The target is CheW from Cyanophyceae, a coupling protein of bacterial chemotaxis signalling, and the sequence used may cover just one domain of it.

Target sequence: MNSSQIAPSTKPIGDRYLSFYLNRQTPALLLMEYAQEVIIVPTSRLSPMPNMPECVLGLLNRRSRVLWVVNLAQLLELPASESSDRQYQIIIIHVKQVKLALAVQSVEGVKYFPHQNSQASTEIFATLAPYISGCIAQENETLIVLDAEKIVNSPNLEP

The site combines strand residues, including L59, R65, V66, W68 and V98 to L100, with a loop running from M49 to M52 and the end of the chain, L157 to P159. The binder is a 64-residue miniprotein that meets it with three helices and the loop joining the first two.

Starting design: MEEDEEELREFSEEVFRKYLEELLKDGPPPLVRWFLEWMKKNPKGARRAFRRVVRDDDDDDDDD

Structure prediction before any mutation:
Amino acid sequence: MNSSQIAPSTKPIGDRYLSFYLNRQTPALLLMEYAQEVIIVPTSRLSPMPNMPECVLGLLNRRSRVLWVVNLAQLLELPASESSDRQYQIIIIHVKQVKLALAVQSVEGVKYFPHQNSQASTEIFATLAPYISGCIAQENETLIVLDAEKIVNSPNLEP
Amino acid sequence: MEEDEEELREFSEEVFRKYLEELLKDGPPPLVRWFLEWMKKNPKGARRAFRRVVRDDDDDDDDD
Repeated sequence: MNSSQIAPSTKPIGDRYLSFYLNRQTPALLLMEYAQEVIIVPTSRLSPMPNMPECVLGLLNRRSRVLWVVNLAQLLELPASESSDRQYQIIIIHVKQVKLALAVQSVEGVKYFPHQNSQASTEIFATLAPYISGCIAQENETLIVLDAEKIVNSPNLEP
Repeated sequence: MEEDEEELREFSEEVFRKYLEELLKDGPPPLVRWFLEWMKKNPKGARRAFRRVVRDDDDDDDDD
């Protein structure tokens, strides 16, 4: 029989999140399990396509694959993120069989939060509610957790 | 004079299209569907738009 207090872990306990800014005003979180890669690319690497939804920035060739790139803030119907120094910061997500590259304002790093503190809050941002899987209360702020599956299935990706 | 260029262009466009279909298959379905339809309707325009996305075949043409 094992005693539950004999071998405590020193590692952080909870879920890992990628922390980033959607635009200059809006921080957000995404579960790390969906974030396949974070890259910084020159804006000239993106190839725009005609007749695309406004949030679709174009295509990016990466490691013998071509990815659709979207301005995530625009997809969420927020003020768009702006490229800095002619570069995009991009989060490549993978949800089931779908890959999508999300251009964001800036990537901040990885954060850890407890498993059971996530709860949906639809009162804060009505247009964001379809894309939020939860919220994390943090001192003086509430951090939204985005739902990667809702992002890749967004109706705003319909041409 | 242009018939050889036309055949090379058609072959290159078909190879290019199949290559891009494989590369894009993991994208969001509505975007992939639109792209595949666009390539069928406007293969020359699709090649133009993808020049930077895939290898630049214009370097071979420029040398000739």

All the structures and binding effects described here are computed, and none has been measured. Each step makes one mutation in the reference, meaning the best design so far.

## Step 1: position 25

Does K to R at position 25 strengthen binding to the target?

Result: Yes, predicted binding strengthens. In helix 1, K25 has no lasting contact with the target, and R25 only grazes its Q97. Elsewhere, binder Y19, L23 and P30 gain contacts with target S64, L59 and L157, respectively. The benefit may be indirect, since arginine itself adds so little. R25 joins the reference.

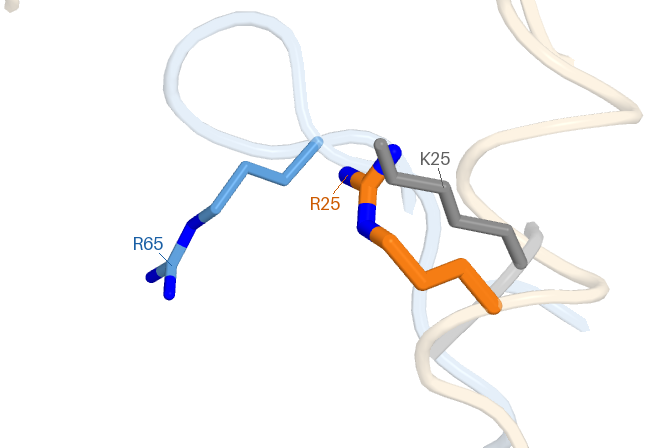
K to R at position 25 near target R65, with the old side chain gray, the new one orange and target residues blue. Here and below, any dashes link polar atoms that lie close in one sampled model; the discussion ignores those that don't recur across predictions.

## Step 2: position 28

Is binding increased, decreased or unchanged by P to G at position 28?

Result: Greatly decreased, in the prediction. P28, in the binder's loop, rests against target V98, L100 and L157, whereas glycine just brushes V98. Losing proline's nonpolar ring and its rigidity probably costs more than new salt bridges from binder E22 and D26 to target R65 can repay.

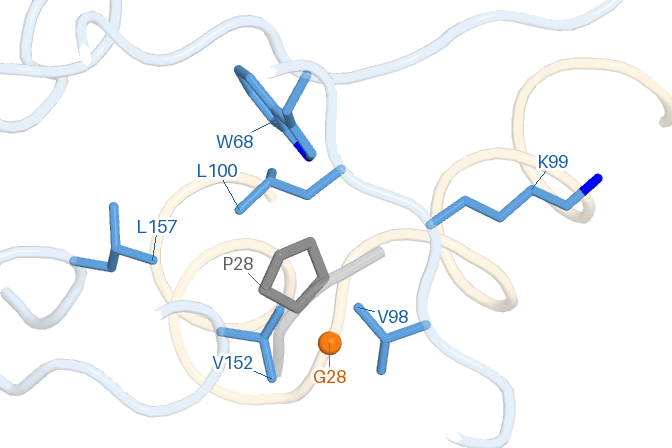
P to G at position 28, with target W68, V98, L100 and L157.

## Step 3: position 31

Tighter or looser binding after L to H at position 31?

Result: Much looser, as modelled. L31, in helix 2, sits among target V56, W68 and L157. With histidine there is no reliable placement from which to read new contacts, but a polar ring plausibly suits these oily neighbours poorly.

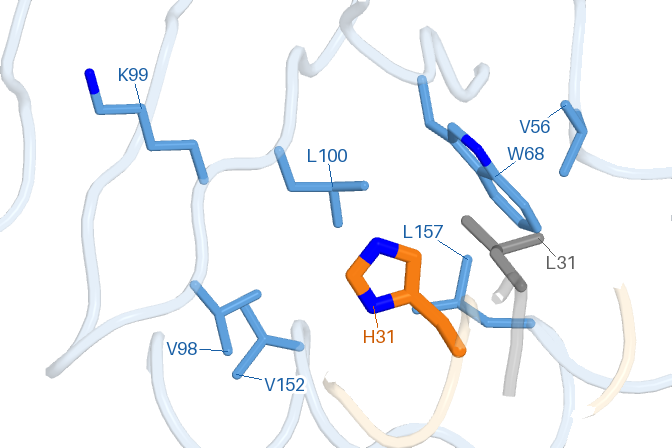
L to H at position 31, with target V56, W68 and L157.

## Step 4: position 31

Would L to K at position 31 be a setback for this binder?

Result: Yes, predicted binding worsens sharply. Leucine's contacts with target V56, W68 and L157 again give way to an uncertain arrangement. The likely problem is the cost of taking lysine's charge out of water and into a hydrophobic patch.

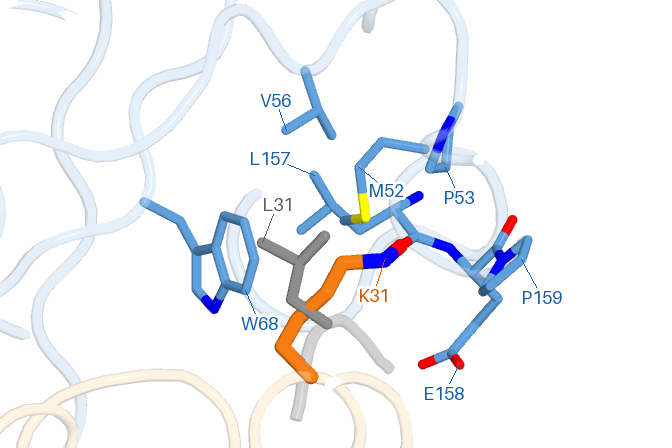
L to K at position 31, with target M52, V56, W68 and L157.

## Step 5: position 35

Is the variant with F to I at position 35 better, worse or the same as the reference?

Result: Worse, by prediction. Both side chains lie against target W68 from helix 2, so the contact partner alone does not explain the loss. A flat aromatic ring may cover tryptophan better than the smaller, branched isoleucine does.

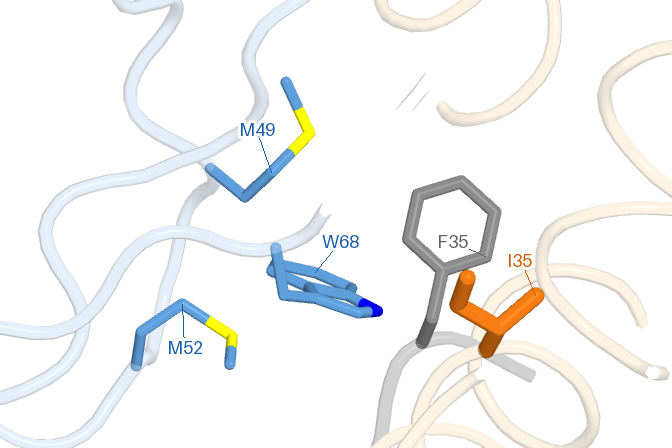
F to I at position 35, with target M49, M52 and W68.

## Step 6: position 31

Does L to M at position 31 strengthen binding?

Result: No, computed binding stays about the same. Methionine keeps leucine's contacts with target V56, W68 and L157 and adds M52, while binder D57 loses a hydrogen bond to the backbone of target R63. A flexible nonpolar chain of similar size seems an adequate substitute. The reference keeps L31.

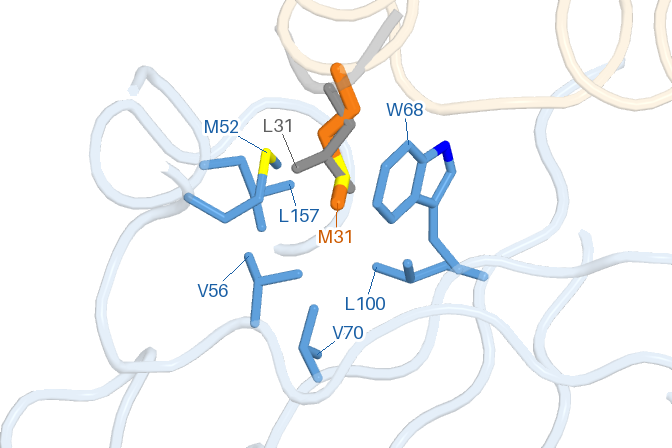
L to M at position 31, with target M52, V56, W68 and L157.

## Step 7: position 23

How does L to E at position 23 affect binding: increased, decreased or unchanged?

Result: A large decrease is predicted. From helix 1, L23 touches target L59, V66 and W68, and glutamate retains only V66. Binder Y19 and D57 also lose contacts, although L24 and L31 gain some. A carboxylate is probably a poor match for this nonpolar strand surface.

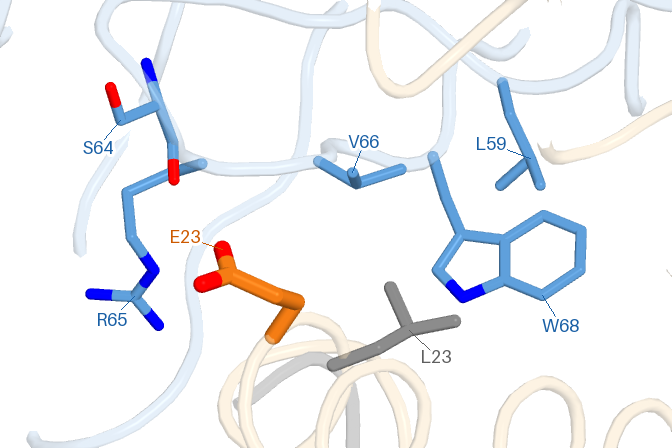
L to E at position 23, with target L59, V66 and W68.

## Step 8: position 31

Tighter or looser after L to Y at position 31?

Result: Far looser, computationally. Tyrosine keeps target W68 and L157, gives up V56, reaches V98 and L100, and hydrogen-bonds to the K99 backbone. However, the binder shifts, and despite some gains elsewhere, its Y19 loses target S64 and its L23 loses L59 and V66. The bulky ring appears to fit only at the expense of helix 1.

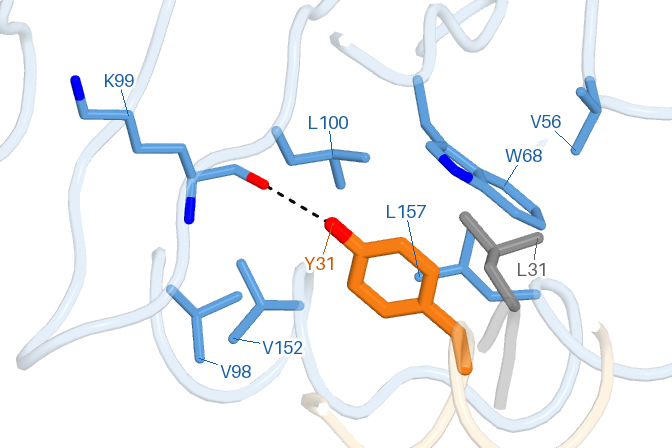
L to Y at position 31, with target W68, V98, K99, L100 and L157.

## Step 9: position 35

Would F to N at position 35 set the binder back?

Result: Yes, modelled binding worsens greatly. Phenylalanine lies against target W68, which asparagine scarcely reaches. Together with the milder loss for isoleucine, this suggests that the position needs a broad nonpolar surface.

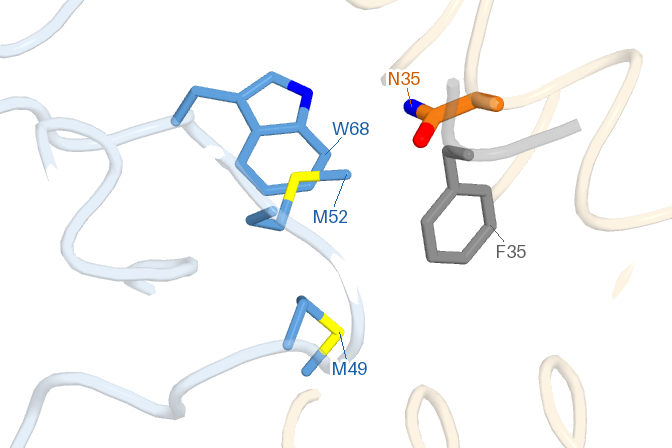
F to N at position 35, with target M49, M52 and W68.

## Step 10: position 28

Is the design better, worse or the same with P to W at position 28?

Result: Much worse, in the prediction. Tryptophan keeps proline's contacts with target V98 and L157, trades L100 for V152 and N153, and hydrogen-bonds to the V152 backbone. Binder P30 loses target L157. Since both glycine and tryptophan fare badly, proline's compact shape and its restraint on the loop probably matter.

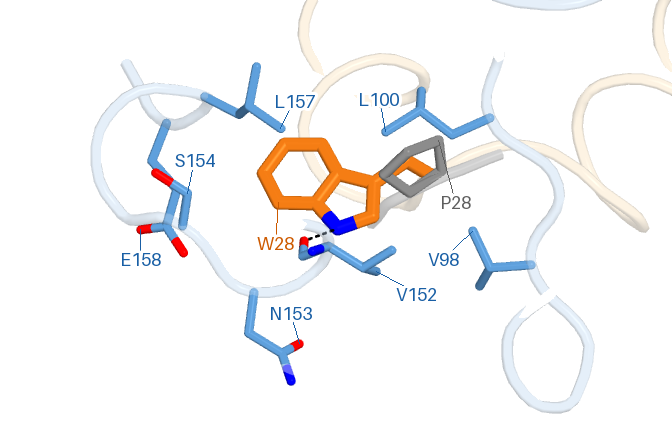
P to W at position 28, with target V98, L100, V152, N153 and L157.

## Step 11: position 27

Does G to Q at position 27 strengthen binding?

Result: No, predicted binding gets much weaker. G27, in the loop, lightly touches target W68, V98 and K99. Glutamine leans on W68 and hydrogen-bonds to the V66 backbone, and binder D26 gains a salt bridge to target R65. Yet binder L23 loses target L59 and W68, and Y19 loses S64. The added side chain may crowd helix 1 away, or the turn may need glycine's backbone freedom.

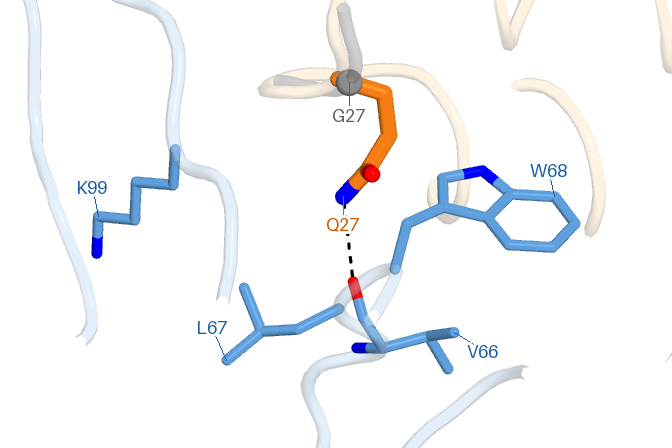
G to Q at position 27, with target V66, W68 and K99.

## Step 12: position 26

Is binding increased, decreased or unchanged by D to E at position 26?

Result: Increased, as computed. At the end of helix 1, D26 touches target K99 and shares a backbone-to-backbone hydrogen bond with it. Glutamate keeps both and adds a salt bridge to K99, while binder D57 loses its bond to the target's R63 backbone. The gain could come from the charge pairing, or from a longer side chain that better suits a helix. E26 is carried forward with R25.

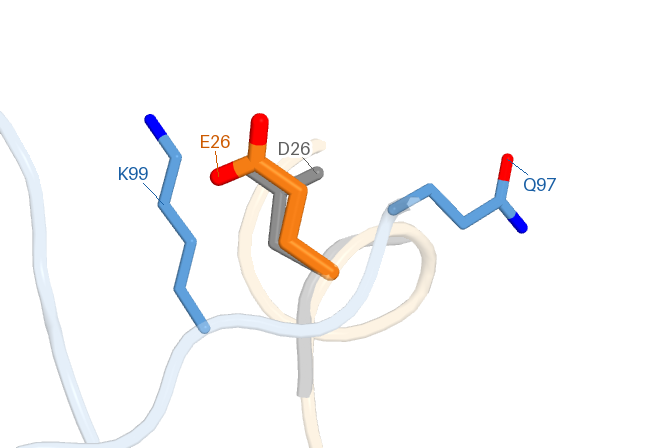
D to E at position 26, with target Q97 and K99.

## Step 13: position 23

Tighter or looser after L to F at position 23?

Result: Tighter, by prediction. Phenylalanine meets the same target residues as leucine, L59, V66 and W68, and its larger ring probably covers them more fully. Binder L31 gains target M52 and P159, and E22 gains R65, while F50 loses L59. The reference now carries F23, R25 and E26.

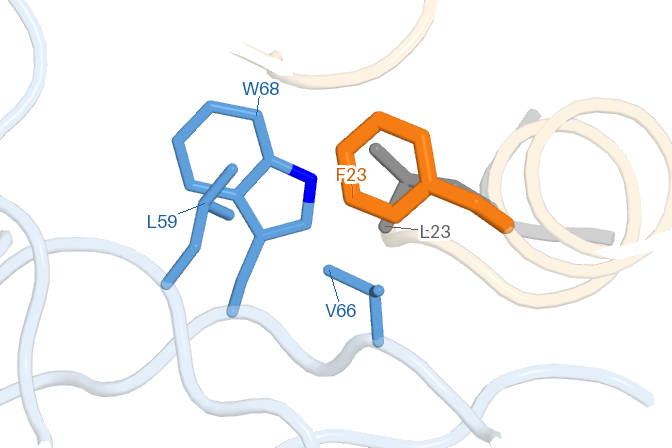
L to F at position 23, with target L59, V66 and W68.

## Step 14: position 19

Would Y to V at position 19 be a setback?

Result: No, the prediction is more like standing still. Y19, in helix 1, lies across target S64, R65 and V66, while valine only skims S64 and V66. The ring's contacts apparently contribute little. Y19 stays.

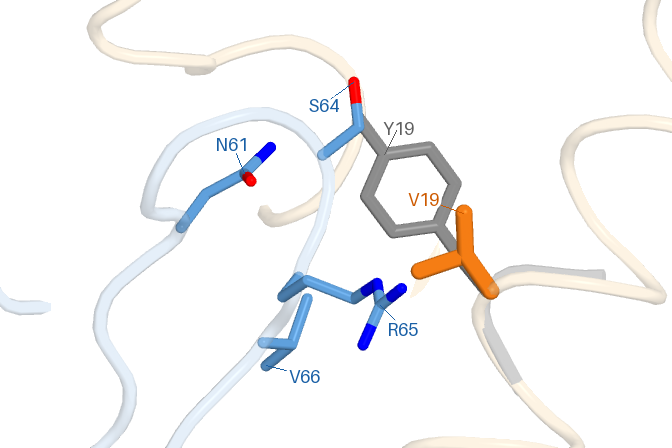
Y to V at position 19, with target S64, R65 and V66.

## Step 15: position 56

Is the variant with D to A at position 56 better, worse or the same?

Result: About the same, as modelled. D56, in the binder's acidic tail, forms a salt bridge with target R45, and alanine makes no persistent contact. Water may compete so well for these charges that pairing them gains little. D56 stays.

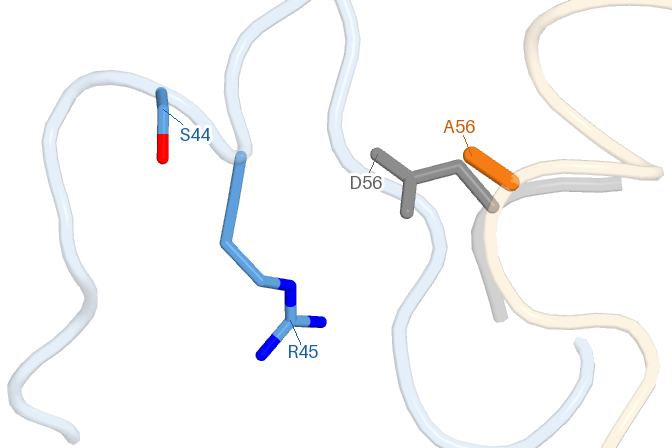
D to A at position 56, with target S44 and R45.

## Step 16: position 33

Does R to H at position 33 strengthen binding?

Result: No, predicted binding hardly changes. R33, in helix 2, forms a salt bridge with target E158, whereas histidine finds no regular partner. This charge pair also seems dispensable. The reference keeps R33.

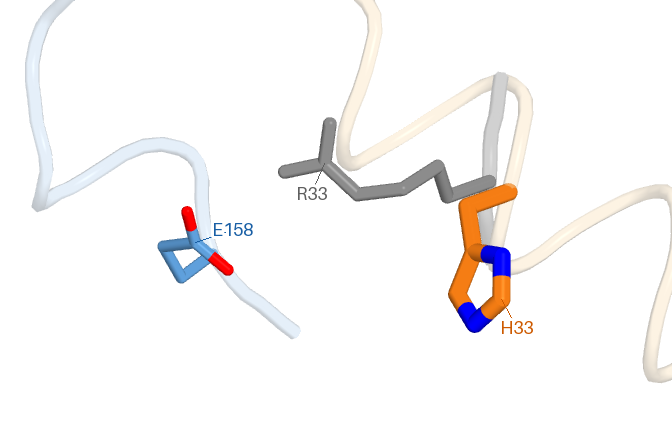
R to H at position 33, with target E158.

## Step 17: position 26

Is binding increased, decreased or unchanged by E to L at position 26?

Result: Essentially unchanged, in the prediction. Leucine gives up glutamate's salt bridges to target R65 and K99 but still touches K99 and keeps the backbone hydrogen bond. Binder R25 now lies near the like-charged target R65. Because leucine matches glutamate, the earlier gain over aspartate may owe more to side-chain shape or helix preference than to charge. E26 stays.

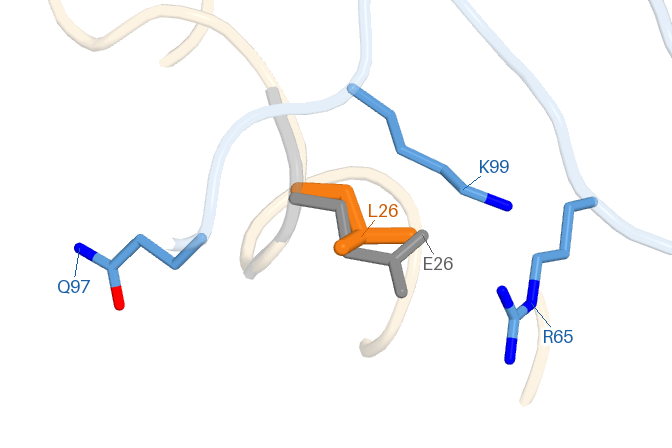
E to L at position 26, with target R65, Q97 and K99.

## What the target wants

The best design comes from step 13 and carries L to F at position 23, K to R at 25 and D to E at 26. It is predicted to bind far better than the start, with a confidently modelled interface.

Final design: MEEDEEELREFSEEVFRKYLEEFLREGPPPLVRWFLEWMKKNPKGARRAFRRVVRDDDDDDDDD

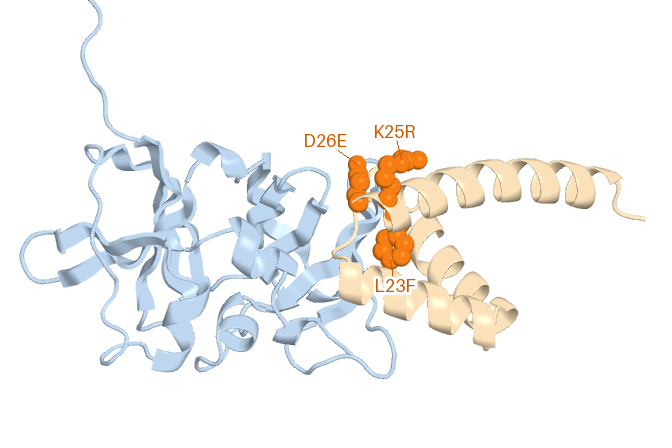
The final complex, with the target pale blue, the binder pale orange and side chains that differ from the start as orange spheres.

The predictions favor close nonpolar packing around target W68. On the binder, that means phenylalanine at 23 over target L59, V66 and W68, leucine or methionine at 31, and phenylalanine at 35. They also favor keeping G27 and P28 in the connecting loop. Binder W34 and W38 cover target M49 and P50, and F50 and V53 meet the strands, but these positions are untested.

Around that core, arginine is preferred to lysine at binder position 25, for unclear reasons. Position 26 does as well with leucine as with glutamate, both keeping the backbone bond to target K99. The ring at 19 and the salt bridges from 26, 33 and 56 can each be given up with little predicted effect.

The predictions argue against charged or polar replacements at 23, 31 and 35, and against large rings at 28 or 31. A new hydrogen bond is a poor trade when it disturbs the surrounding nonpolar fit.